The target is an ACT domain-containing protein from Mesorhizobium.

Target sequence: MNAPAAGRQPGYRLLITVDKGMQAVMRVLDVLAQRSVMPETINIEQGPEALAITVTVREFAESEAASIACRLQTLVTTRTVNVTQIS

Starting nanobody, numbered sequentially along the chain: QVQLVESGGGLVQAGGSLRLSCAVSGRTFSRYPVGWFRQAPGKEREFVATISRSGSLILYADSVKGRFTISRDTAKNMVFLQMNSLKIEDTALYYCAVGTTLTVTRGGGGLDVDYWGQGTQVTVSS

Co-folded model of the target and the binder:
């Protein structure tokens, strides 16, 4: 009998759109650090009106990804947080 | 490929309650986030509520917060919208929708919709 698929929790991509400025980036990174999140990747791209920060995480429960997304949205410099399950 | 079938619409007096149901066909898509949207005549379709795969993330439009409750029964591949304290401005065609990306916004939310249902009419009278 095979053991349950332990550690097969999905991955998530968080796309955080923030005001232009490195302070906005640092606020996002601070949230990740405070929650001891170790992202697989972090990518920052400058757009015409905003910065797009893409964070990928693996082996996350949906509730943890949701909690992080909600916390990030409370930042005054965050415009939106898109949450996509990736597996 | 995927079918979304809404039911439970109808005529109700202001202050009343109504429960919408959405049956989601297909094993794969029954595990995806589901949302409710609505469209009043002459207006653009607007977000109402969404529920994530496990139910851990639930988002509502400000206009319905506290009055509407979204829930799901994953065993039956069903999603529900309990609508209480209905107002005349809630009159609209209500659509069930499925997608993979939820958007969290200040005071609301969204869903990038991959598939739409046909809609069920809710009419609130005074």

Nothing here was measured: all structures and binding outcomes are computed predictions.

Trial 1 combined S56R and L102N. In the binder's CDR2, Ser56 touched the target's helical Glu62 and Ser63, hydrogen bonding to Glu62 through its backbone. In CDR3, Leu102 paired backbone to backbone with the target's strand residue Val83. Against the current lead, still the starting design, the variant was predicted to lose heavily. It had no reliable placement, so either arginine's bulk or asparagine's polarity could have been responsible.

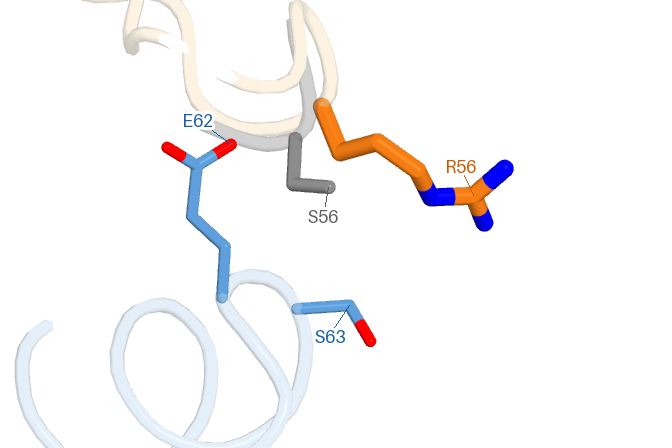
S56R near target Glu62 and Ser63, overlaid on the earlier pose, with the old side chain gray, the new one orange and target residues blue. Each close-up shows one of several predicted models, with close polar atoms joined by dashes; the description keeps to bonds found in a majority of the models.

Trial 2 tried T101S and L102G. Binder Thr101 lay against target Asn82 and hydrogen bonded to Thr84, next to Leu102's pairing with Val83. The result was a binder likely far looser than the current lead. Its position was uncertain, but serine and glycine both add flexibility, which may have loosened CDR3's strand-like shape.

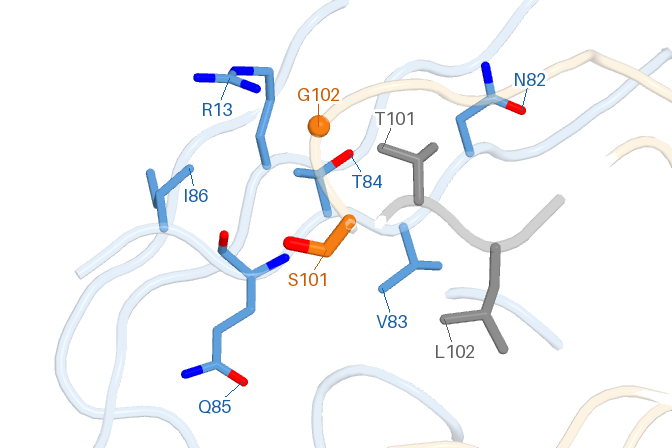
T101S and L102G on the earlier pose, beside target Asn82, Val83 and Thr84.

Trial 3 made R53K and R106W. Binder Arg53 hydrogen bonded to target Gln85 and, through its backbone, to Glu62. Binder Arg106 bonded to the backbone of the target's loop residues Leu75 and Thr78. Predicted binding strength shrank sharply, and no dependable complex emerged. Tryptophan cannot reproduce arginine's spread of hydrogen bond donors, a plausible cost at that loop.

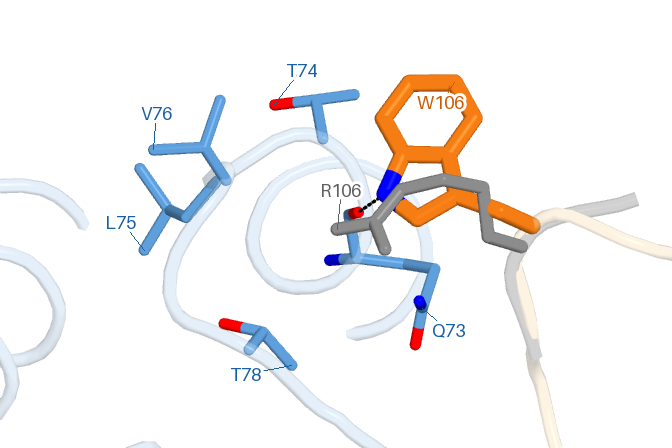
R106W beside target Leu75, Val76 and Thr78.

Trial 4 paired S56G with T103S. Ser56 sat against Glu62 and Ser63, while binder Thr103 touched target Thr80 and Asn82 and hydrogen bonded to the latter. The predicted call was much worse. With no trustworthy pose, I can only suggest that losing a hydroxyl at 56 or a methyl at 103 weakened the fit.

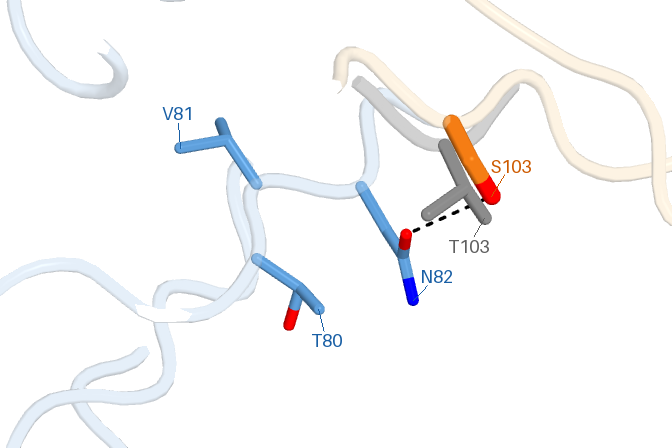
T103S beside target Thr80, Val81 and Asn82.

Trial 5 brought L57Y, T103S and R106E. Binder Leu57 rested on the target helix at Ala66, Thr103 on Thr80 and Asn82, and Arg106 bonded to the loop backbone. This set was predicted to hurt binding badly, and its contacts were unresolved. Glutamate cannot donate hydrogen bonds to backbone carbonyls as arginine can, though the other substitutions may also have contributed.

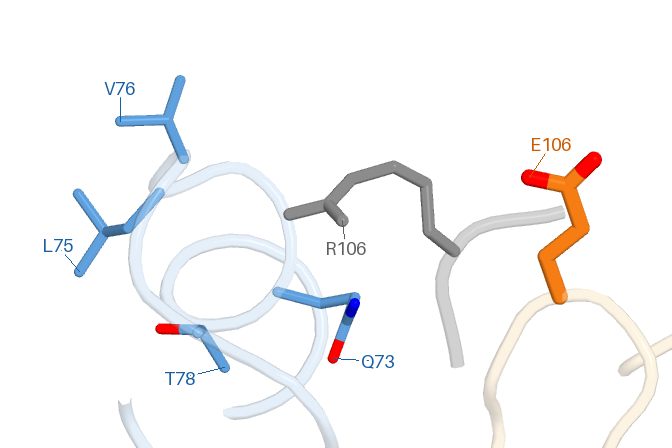
R106E on the earlier pose, near target Leu75, Val76 and Thr78.

Trial 6 combined G55S, S56F and L102F. Binder Gly55 only grazed Glu62, Ser56 bonded to it, and Leu102 paired with Val83. Against the current lead, the variant likely lost by a wide margin. No convincing arrangement was found, perhaps because a phenyl ring crowded one of the two contact patches.

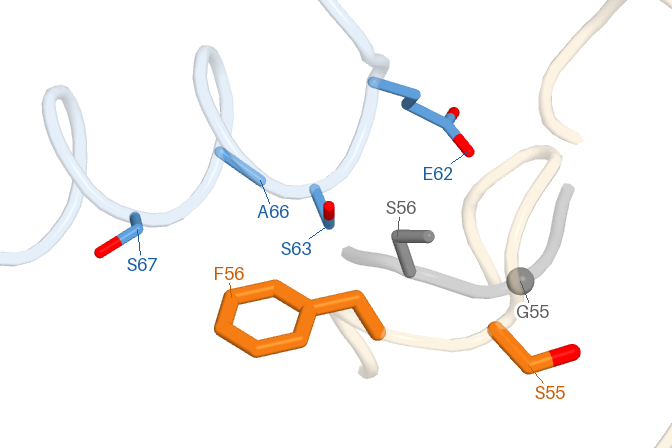
S56F and G55S near target Glu62, Ser63 and Ala66.

Trial 7 tested S54T, S56Y and R106H. Binder Ser54 held Glu62 through both backbone and side chain, with Ser56 alongside and Arg106 at the target loop. The binder came out likely looser than the current lead, though less drastically than the earlier variants. Its placement was still doubtful. Larger residues may have disturbed the turn around Glu62, or histidine may have been too short to replace arginine.

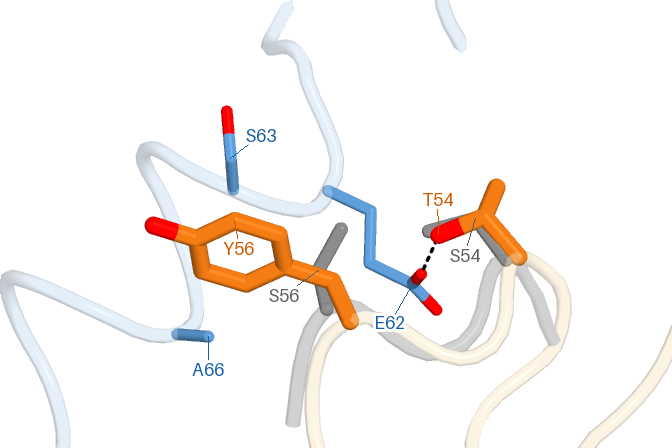
S56Y and S54T near target Glu62, Ser63 and Ala66.

Trial 8 made S56H, T103A and R106V, at residues that hydrogen bonded to Glu62, Asn82 and the loop backbone, respectively. Computed binding strength fell steeply, with no settled pose. Alanine and valine side chains cannot hydrogen bond, so CDR3 probably lost polar anchors.

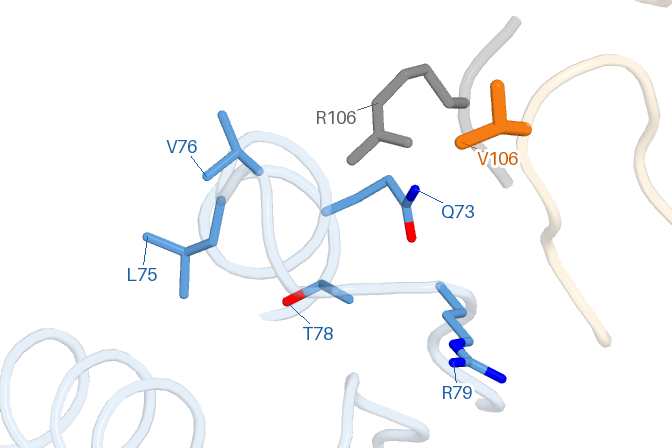
R106V on the earlier pose, near target Leu75, Val76 and Thr78.

Trial 9 introduced S56D and V104D. Ser56 adjoined Glu62, while binder Val104 touched the target's helical Gln73 and paired with the backbone of Val81. The predicted verdict was far worse. No binding mode stood out, but one aspartate risked repelling Glu62 and the other put a charge where a nonpolar group had nestled.

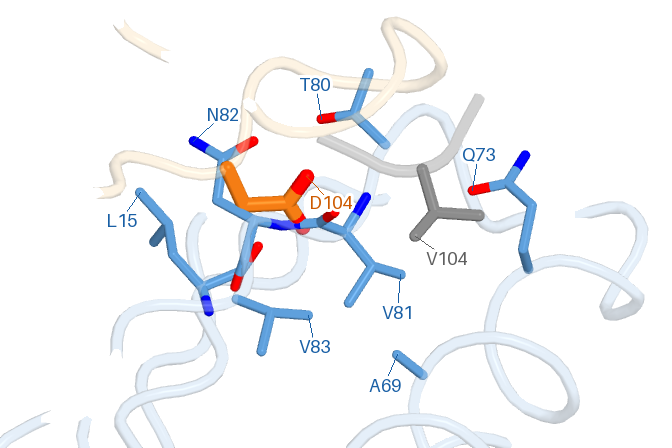
V104D on the earlier pose, among target Ala69, Gln73, Val81 and Val83.

Trial 10 combined S56D, T103V and D114G. Ser56 bonded to Glu62 and Thr103 to Asn82, whereas Asp114 in the binder's CDR3 had no lasting target contact. Together they were expected to harm binding severely. The complex was again ill defined. Valine keeps threonine's shape without its hydroxyl, so a lost bond to Asn82 is one candidate explanation and the acid at 56 another.

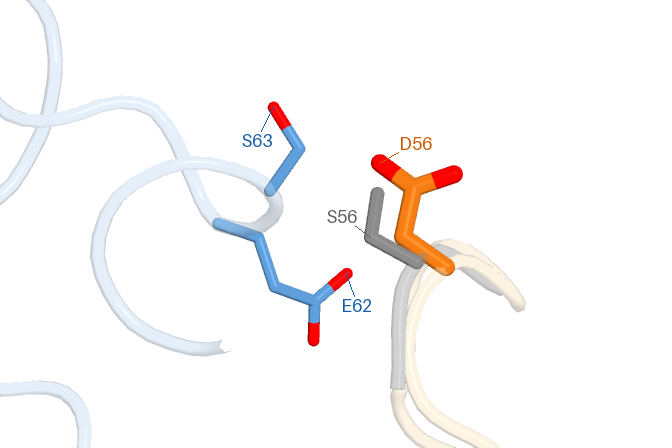
S56D beside target Glu62 and Ser63.

Trial 11 tried R53W and L102I. Arg53 hydrogen bonded to Glu62 and Gln85, and Leu102 paired with Val83. Against the current lead, this variant likely won on binding, and it became the new lead. Trp53 gave up those hydrogen bonds but lay across target Tyr12, Glu62, Val83, Thr84 and Gln85, while Ile102 kept the backbone pairing. The broad indole probably covered this surface better, and beta-branched isoleucine suits a strand, but their contributions were not separated.

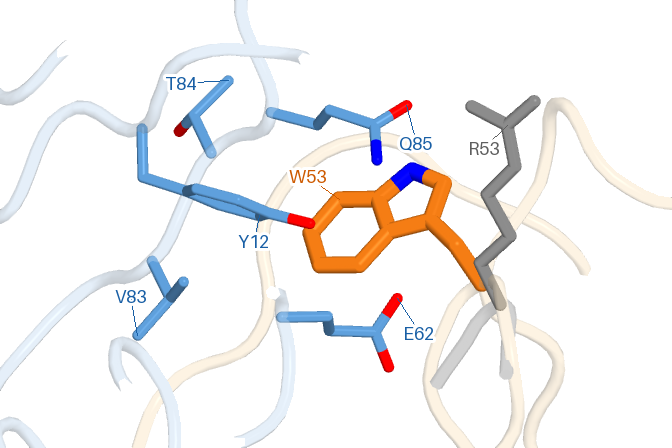
R53W against target Tyr12, Glu62, Val83, Thr84 and Gln85.

Trial 12 applied W53R, L57V and I102L to that lead. Trp53 covered the patch by Tyr12, Leu57 touched Ala66, and Ile102 paired with Val83. The outcome was a binder likely much looser than the current lead, with no credible placement. The variant amounted to the starting design plus L57V, and the starting design did have a defined interface, which suggests that leucine's reach toward Ala66 mattered.

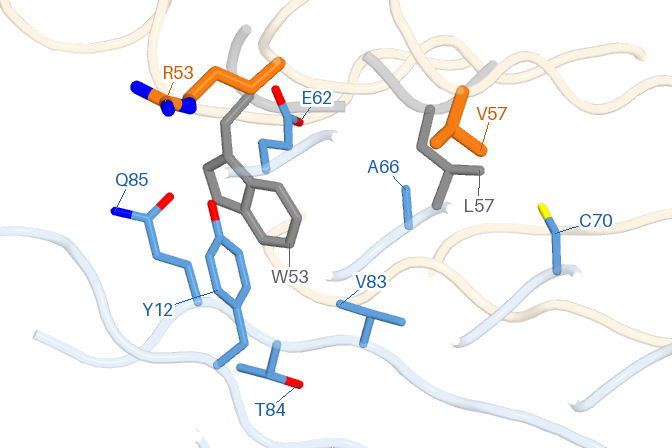
W53R and L57V near target Tyr12, Glu62, Ala66 and Val83.

Trial 13 paired I102A with T103S. Ile102 bonded to Val83's backbone, and Thr103 touched Thr80 and hydrogen bonded to Asn82. Modelled binding strength dropped greatly, and the contacts could not be trusted. Both substitutions removed beta branching, which may have helped hold CDR3 extended along the target strand.

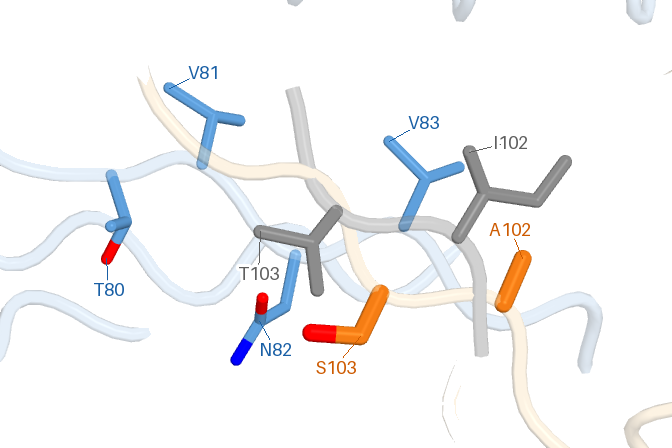
T103S and I102A on the earlier pose, along target Thr80 to Val83.

Trial 14 made S52R and S54Y, replacing binder serines that each hydrogen bonded to Glu62. The computed call was much worse, without a well-defined complex. Arginine might seem a natural partner for glutamate, but this turn probably needed short hydroxyl side chains close to the carboxylate.

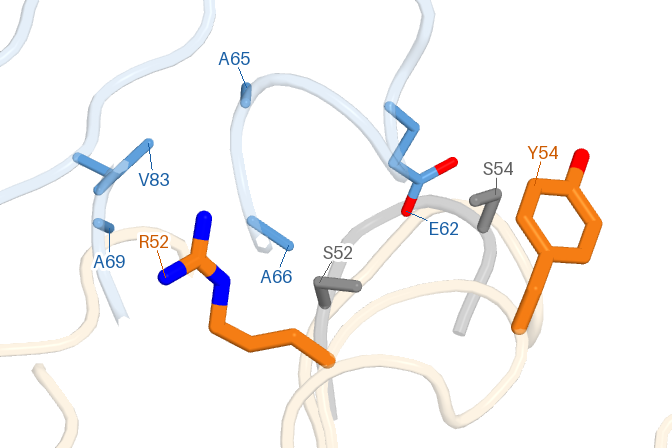
S52R and S54Y near target Glu62, Ala65 and Ala66.

Trial 15 tested V104S and T105F. Val104 touched Gln73 and paired with Val81, while binder Thr105 only brushed Gln73 and Thr80. The pair was predicted to damage binding considerably, leaving the pose uncertain. Like aspartate earlier, serine may have been too polar for position 104, although phenylalanine's bulk could also have interfered.

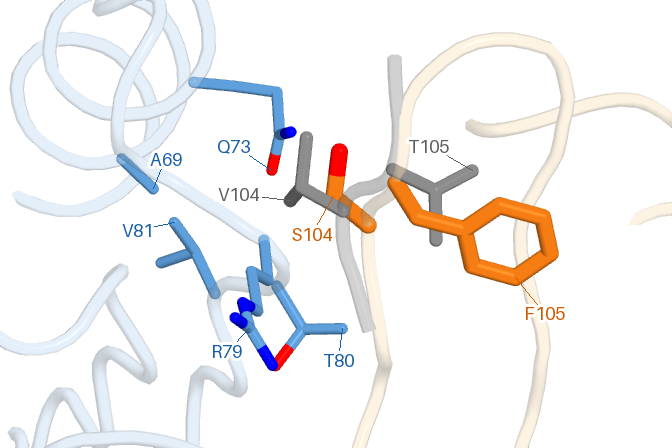
V104S and T105F near target Gln73, Thr80 and Val81.

Trial 16 combined G55D, V104L and T105I. Gly55 skimmed Glu62, Val104 met Gln73 and Val81, and Thr105 lightly touched Gln73 and Thr80. Against the current lead, the variant was predicted to win by a wide margin, and it took over. Leu104 kept the Val81 pairing and fitted against Ala69, Cys70, Gln73 and Val81, while Ile105 settled onto Thr80. Glu62 gained hydrogen bonds from the backbones of Asp55 and Trp53 and from Ser56's side chain. Better filling between helix and strand and a better organized CDR2 turn both plausibly helped. Asp55 bonded through its backbone, so the contacts do not explain what its charge did.

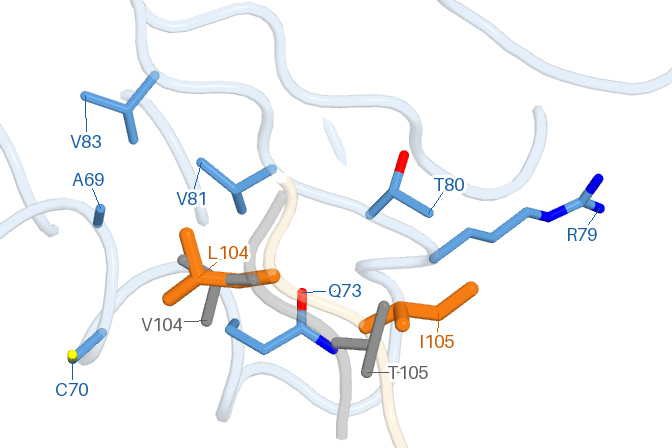
V104L and T105I among target Ala69, Cys70, Gln73, Thr80 and Val81.

The best design overall carried R53W, G55D, L102I, V104L and T105I. It had a confidently modelled interface and was predicted to bind far better than the starting nanobody.

Final sequence: QVQLVESGGGLVQAGGSLRLSCAVSGRTFSRYPVGWFRQAPGKEREFVATISWSDSLILYADSVKGRFTISRDTAKNMVFLQMNSLKIEDTALYYCAVGTTITLIRGGGGLDVDYWGQGTQVTVSS

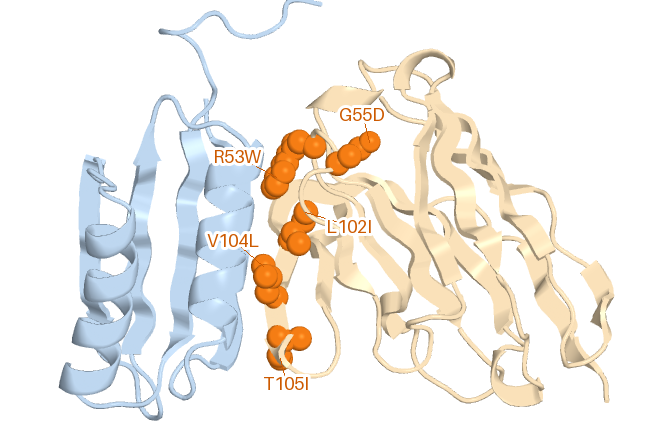
The final complex, with the target pale blue, the binder pale orange and side chains that differ from the start as orange spheres.

The predictions favor a binder that surrounds target Glu62 with CDR2 hydrogen bonds and runs CDR3 along the strand at Val81 and Val83. In the binder, that means small serines at 52, 54 and 56, threonines at 101 and 103 for target Thr84 and Asn82, and Arg106 for the backbone of Leu75 and Thr78. Around those anchors they favor nonpolar coverage: tryptophan at 53, leucine at 57 and 104, and isoleucine at 102 and 105, with aspartate accepted at 55.

They disfavor bulky or charged replacements for those serines, small, polar or aromatic residues at 102, polar residues at 104, and giving up Thr103 or Arg106. Since every trial changed several residues together, these position-by-position preferences remain inferences.